Designing a minibinder against acylphosphatase

The target is acylphosphatase from a Vulcanimicrobiota bacterium.

Target sequence: MRERRNVRIRGGVQGVFFRATVRRIASRYDVHGFVRNVGTDVVEIEAEGAAEVVNAFIADVLAHPPPGARIDDLRSEAVAVLRETGFCVKADLRMRAGE

Starting binder: QKEMELEVPFKIALKFLSDFFSELSKLGLDKRSYRIRITREEGGFKLKIISEPSESEEEREKEEEIWKRIKEILKELEKEVQ

Modelled complex:
Amino acid sequence: MRERRNVRIRGGVQGVFFRATVRRIASRYDVHGFVRNVGTDVVEIEAEGAAEVVNAFIADVLAHPPPGARIDDLRSEAVAVLRETGFCVKADLRMRAGE
Amino acid sequence: QKEMELEVPFKIALKFLSDFFSELSKLGLDKRSYRIRITREEGGFKLKIISEPSESEEEREKEEEIWKRIKEILKELEKEVQ
């Protein structure tokens, strides 16, 4: 069964090669989606594929964070399938400063 | 709205996350009705499971079964820590 999962990881997770680590791990799985920074302290992952493959990919990412990463809050939920192809690093989603 | 929360070591919370989504698949439940949150706290991590209650009587029976399974999984994982 095809599944898409959204995972948000908050903590000391930016500036420690987290996105690159996630992209590298993704290359070993048949998953599609993205990883990106959100604000100053969140990494967001969306992964789509066979349910067991998505589950294994997420477990691998969470068990092997890059050196220096610290996870303080984690949210995981199933979301609608988008039939996306490929796995990429997306542009940061920033909070606008008061400009 | 049903929810459960408890304090567990991080490794246990991660194993629960993996097992939980697998169990939802086995029972044919809508995974989108469930959300898992794991938060660092002073003595460990807080694991929180949240579901949207179903208005269908058929799905309510399945929900009761998943909540029983959740408790069983957590009980088994707690034995592994002791």

Every structure and binding outcome here comes from computation, not experiment.

Q: In the first round, is any binding penalty predicted from the binder replacement K31P?

A: None; it brings a predicted gain. In a binder loop, K31 forms a salt bridge with target E3, whereas P31 rests against target A78. Proline may stiffen the loop while offering a nonpolar contact worth more than the ion pair. This variant becomes the template, the best design so far, on which the next round builds.

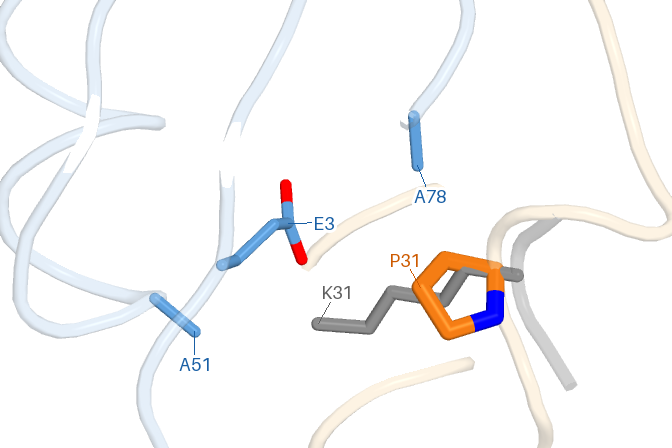
K31P, with the old side chain in gray, the new one in orange, and target E3, A51 and A78 in blue. Each close-up shows one of several predicted models, with close polar atoms joined by dashes; a bond that most other predictions lack is treated as absent in the text.

Q: What is the expected effect of L17I on binding, relative to the template?

A: Binding is likely impaired. L17, in the binder's first helix, lies against target S76. Isoleucine only grazes that residue and its neighbors, and binder S18 loses both hydrogen bonds to target N55. Branching close to the backbone probably fits this spot less well. L17 stays.

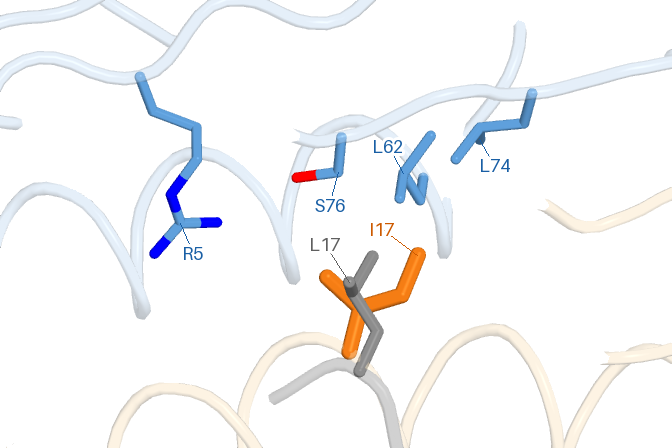
L17I with target R5, L62, L74 and S76.

Q: True or false: the Y34V variant is predicted to outperform the template.

A: True, it should bind better. Both side chains, on the binder strand that pairs with the target, merely brush target E77. Elsewhere, binder R37 settles against target D73 and binder S18 loses one hydrogen bond to target N55. These shifts do not clearly explain the gain, though valine generally suits strands. Y34V joins the template.

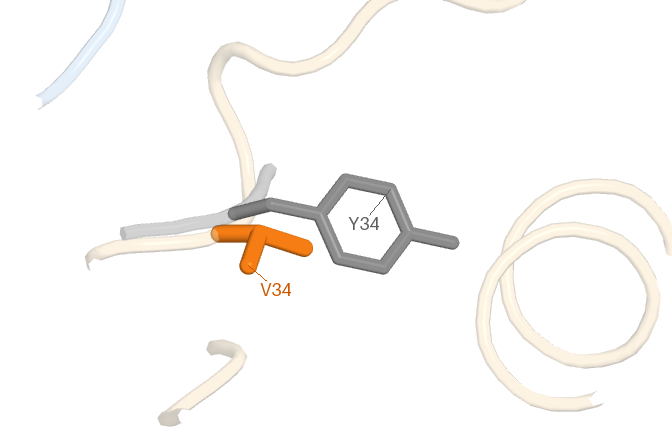
Y34V, with no target residue near enough to draw.

Q: True or false: F21L strengthens predicted binding.

A: False; predicted binding gets much weaker. F21, in the first helix, leans on target R5. Leucine keeps that contact and also touches target N55, but it lacks the flat aromatic face that probably suits arginine's charged group. F21 stays.

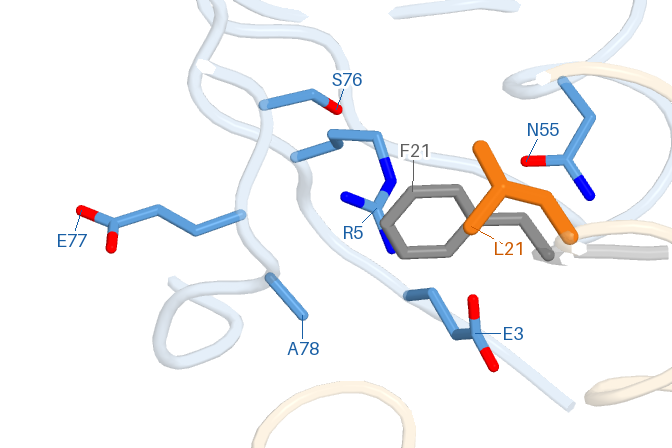
F21L with target R5, N55 and S76.

Q: Any predicted binding penalty from L14M?

A: Yes, a penalty. Both side chains reach from the first helix to target L62. Binder S18 even regains its hydrogen bond to target N55, and binder F21 now touches target S76, so the contacts do not explain the loss. Methionine's greater flexibility may be the cost. L14 stays.

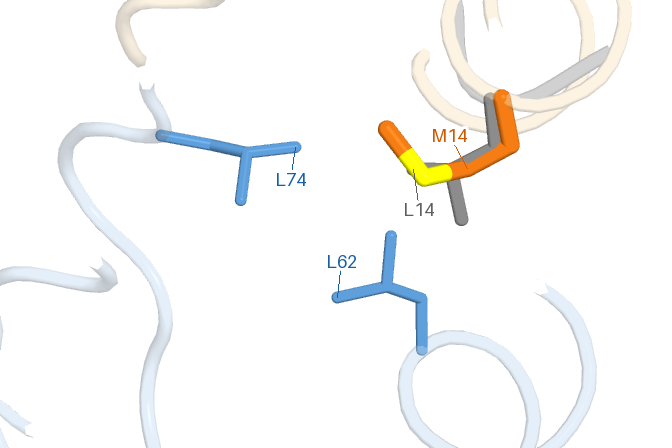
L14M with target L62 and L74.

Q: How is R40M expected to bind compared with the template?

A: Likely far worse. R40, on the pairing strand, forms a salt bridge with target D72, hydrogen-bonds to the backbone of target I71 and lies against target R70 despite their like charges. Methionine keeps only its backbone pairing and side-chain contact with D72. Losing the positive charge beside that aspartate is a plausible cause. R40 stays.

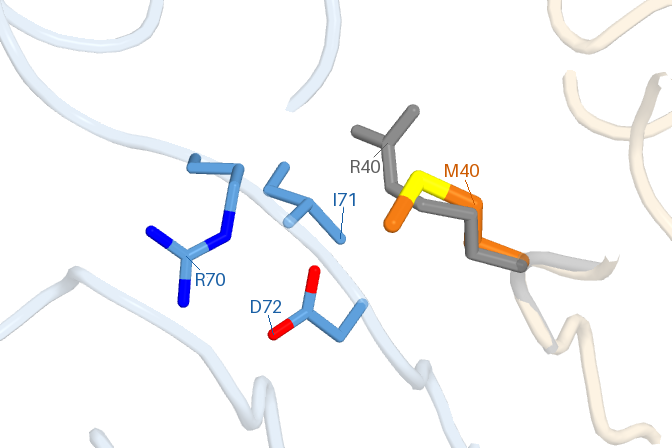
R40M with target R70, I71 and D72.

Q: True or false: the I38R variant would outperform the template in predicted binding.

A: False, it is expected to fall far short. I38, in the pairing strand, joins backbones with target L74 and nestles against its side chain. With arginine the binder adopts a different pose, in which R38 pairs and forms a salt bridge with target D72, close to the like charge of target R70. The hydrophobic contact with L74 probably helps hold the strands in register. I38 stays.

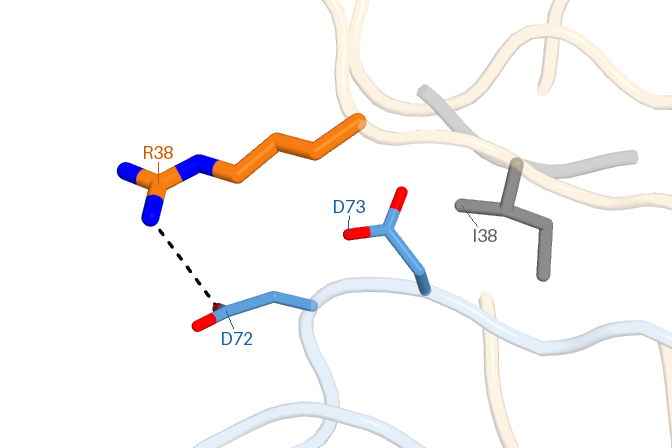
I38R in superimposed models, with target D72 and D73.

Q: True or false: R37K strengthens modelled binding.

A: False; modelled binding weakens. From the pairing strand, R37 lies against target D73 and R75 and forms a salt bridge with D73. Lysine keeps only the contact with the positively charged R75. Arginine's longer reach and broader tip seem necessary to engage the aspartate. R37 stays.

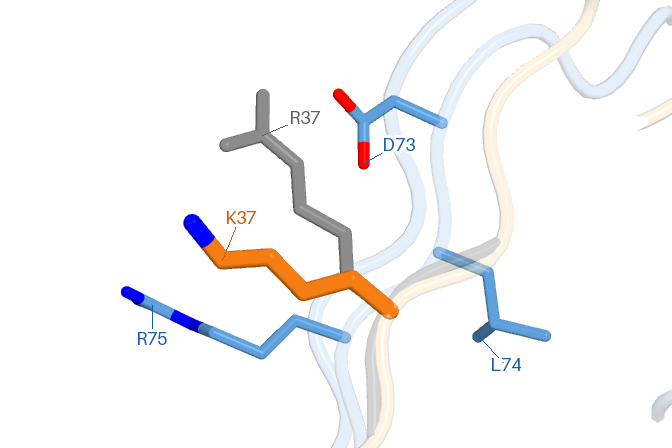
R37K with target D73, L74 and R75.

Q: Is any binding penalty expected from F21Y?

A: None; a gain is expected instead. Tyrosine preserves the ring against target R5, and its hydroxyl adds hydrogen bonds to both the backbone and the side chain of target S76. These bonds probably anchor the binder's helix to the target's strand. F21Y joins the template.

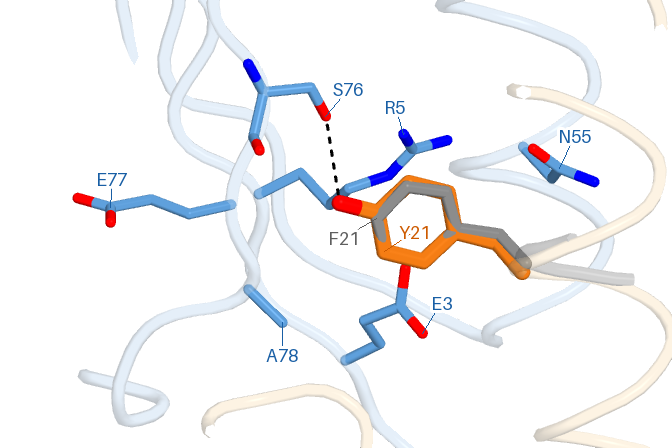
F21Y with target R5, N55 and S76.

Q: What binding outcome is expected for L17Y, relative to the template?

A: Binding is likely to be badly impaired. Like leucine, tyrosine touches target S76, and it adds contact with target I58 and hydrogen bonds to target R5 and S76. However, binder S18 loses its backbone hydrogen bond to target N55. The bulky ring may nudge the helix out of place. Both replacements at 17 disturb S18, suggesting that shape matters more here than added bonds. L17 stays.

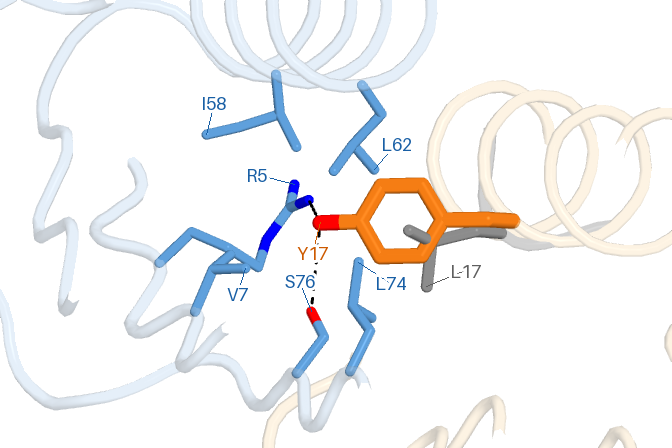
L17Y with target R5, I58 and S76.

Q: True or false: the R32D variant is predicted to outperform the template.

A: False, it is predicted to do far worse. R32, in the loop before the pairing strand, lies along target A78 and V79. Aspartate makes only a hydrogen bond to the backbone of A78, while binder P31 loses target A78 and binder L17 loses target S76. A short, acidic side chain apparently cannot supply the same surface. R32 stays.

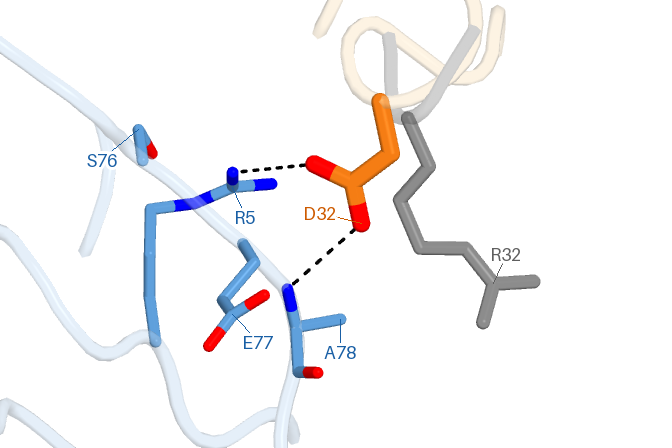
R32D in superimposed models, with target R5, E77 and A78.

Q: True or false: E61R strengthens predicted binding.

A: False; predicted binding is essentially unchanged. Position 61 lies in the binder's second helix, where neither side chain makes a lasting contact with the target. That probably explains why even a charge reversal matters so little. E61 stays.

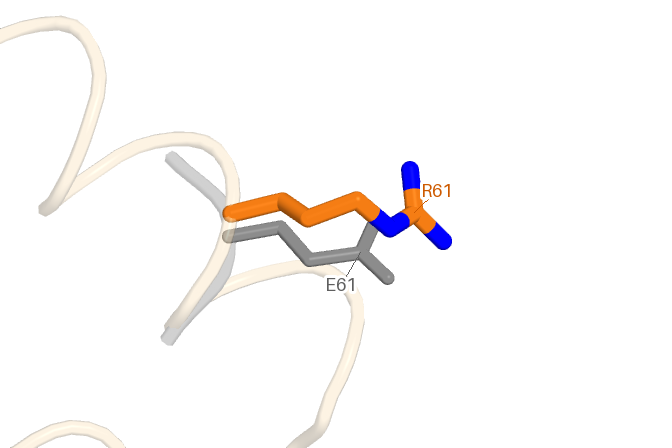
E61R, with no target residue near enough to draw.

Q: Any predicted binding penalty from Y21I?

A: Yes, a large one. Isoleucine touches target R5 and N55 but gives up both hydrogen bonds to target S76, along with the ring. As with leucine here, hydrophobic bulk alone seems a poor substitute for an aromatic face. Y21 stays.

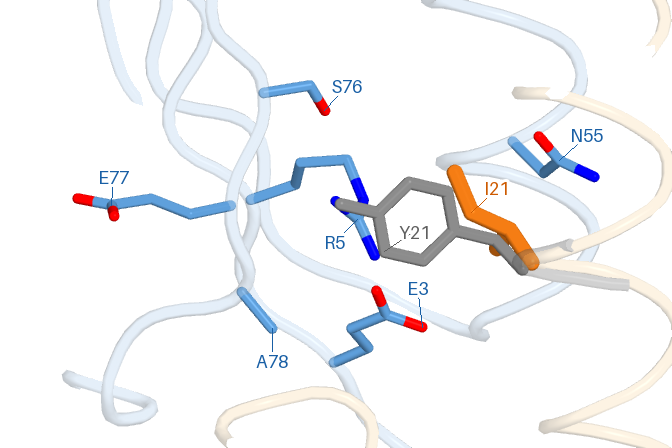
Y21I with target R5, N55 and S76.

Q: How is F10W expected to bind relative to the template?

A: Likely about as well. Either ring, in the first helix, rests on target I71, although with tryptophan binder L17 loses contact with target S76. This hydrophobic spot appears to accept a larger ring without rewarding it. F10 stays.

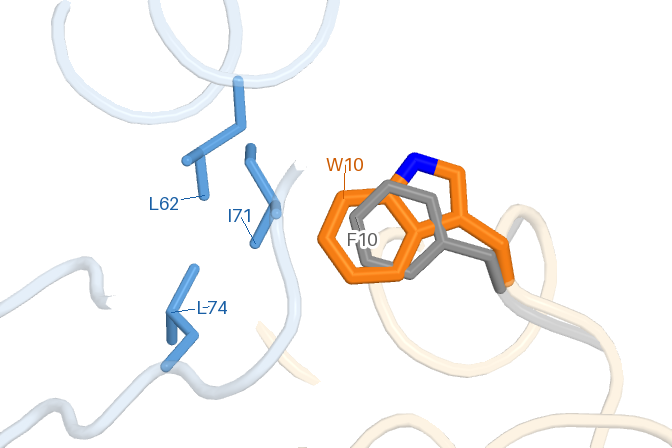
F10W with target L62, I71 and L74.

Q: True or false: the R35K variant would outperform the template in modelled binding.

A: False, the two are predicted to be about level. R35, on the pairing strand, lies against target E77. Lysine keeps that contact and adds a salt bridge, which may be worth little if water competes for both charges. R35 stays.

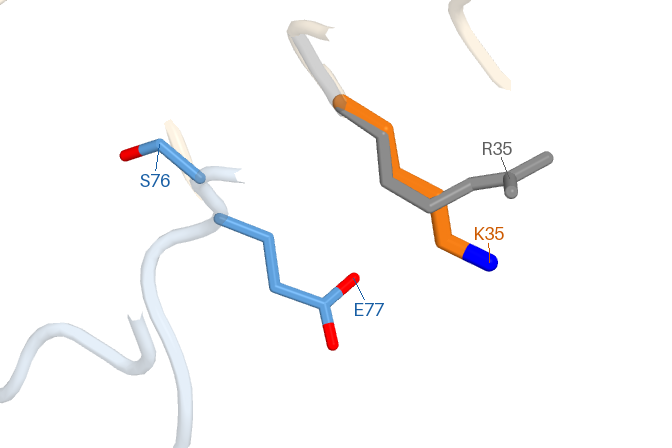
R35K with target S76 and E77.

Q: True or false: T39R strengthens computed binding.

A: False; computed binding hardly changes. T39, on the pairing strand, hydrogen-bonds to target D73, whereas arginine only skims target D72 and D73. Either that bond contributes little, or a positive charge near two aspartates makes up for it. T39 stays.

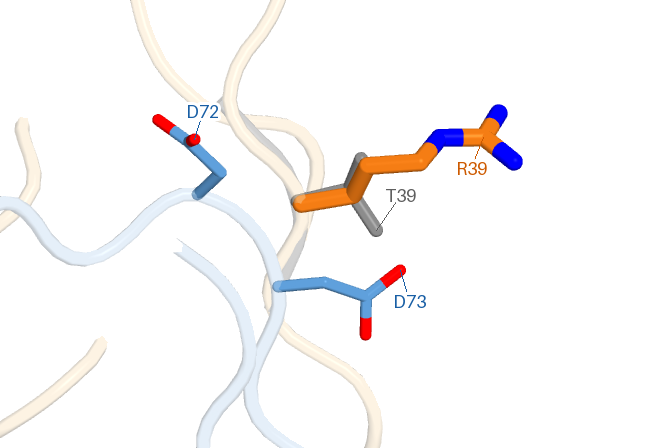
T39R with target D72 and D73.

Q: Is any binding penalty predicted from Y21S?

A: Yes, a heavy one. Serine hydrogen-bonds to target R5 and touches target N55, but it no longer covers R5 or reaches target S76. A hydroxyl evidently needs the ring to position it: every non-aromatic replacement at 21 fares far worse. Y21 stays.

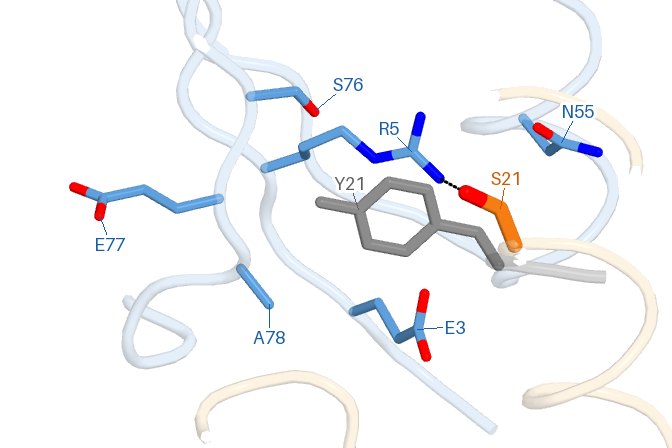
Y21S with target R5, N55 and S76.

Q: What is the expected binding outcome of R40K, compared with the template?

A: Likely comparable. Lysine keeps the backbone pairing and side-chain contact with target D72, but loses the salt bridge and the contacts with target R70 and I71. Methionine makes the same contacts and fares far worse, so the contacts alone do not explain the difference. Positive charge near D72 probably matters more than a particular bond. R40 stays.

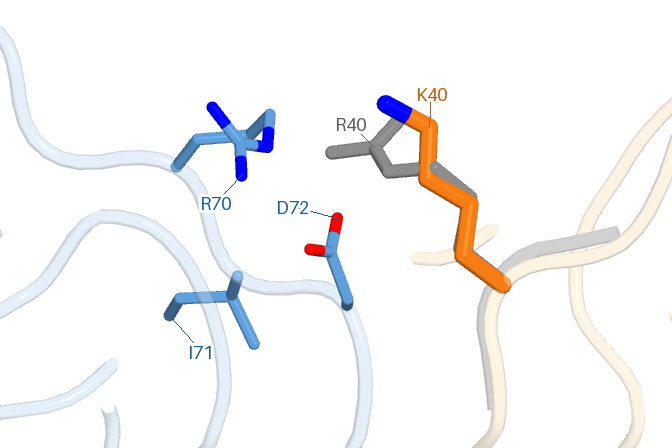
R40K with target R70, I71 and D72.

Q: True or false: the R32W variant is predicted to outperform the template.

A: False, it is predicted to underperform badly. Arginine lies along target A78 and V79, but with tryptophan the binder has no reliable placement, so no new contacts can be read. Together with the aspartate result, this suggests that the loop needs length and flexibility, positive charge, or both. R32 stays.

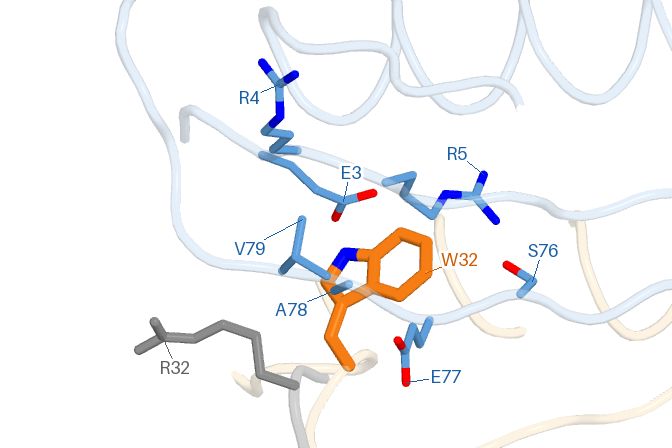
R32W superimposed on the template, with target E77, A78 and V79.

The best design overall carries K31P+Y34V+F21Y. It is predicted to bind far better than the starting binder, with a confidently modelled interface.

Final binder: QKEMELEVPFKIALKFLSDFYSELSKLGLDPRSVRIRITREEGGFKLKIISEPSESEEEREKEEEIWKRIKEILKELEKEVQ

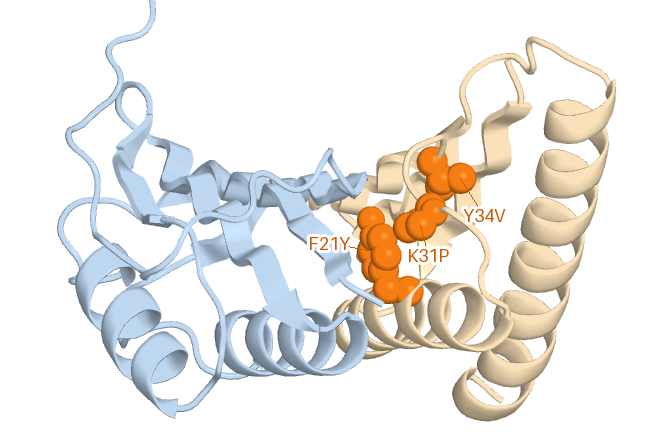
The final complex, with the target in pale blue, the binder in pale orange and the replaced side chains as orange spheres.

The predictions favor a binder strand whose I36, I38 and R40 pair backbones with target S76, L74 and D72. Along it, they favor a hydrophobic side chain at 38 against target L74, arginine at 37 for target D73, and a positive charge at 40 near target D72. Valine is preferred to tyrosine at 34, while 35 and 39 tolerate the replacements tried.

On the binder's helix, the predictions favor tyrosine at 21 to cover target R5 and bond to target S76, leucines at 14 and 17 against target L62 and S76, and an aromatic ring at 10 on target I71. In the loop, they favor proline at 31 and arginine at 32, against target A78 and V79.

They argue against non-aromatic residues at 21, methionine at 14 or 40, isoleucine or tyrosine at 17, lysine at 37, arginine at 38, and aspartate or tryptophan at 32. An added hydrogen bond or salt bridge is not enough by itself: it seems to help only when the surrounding fit is preserved, and not always then.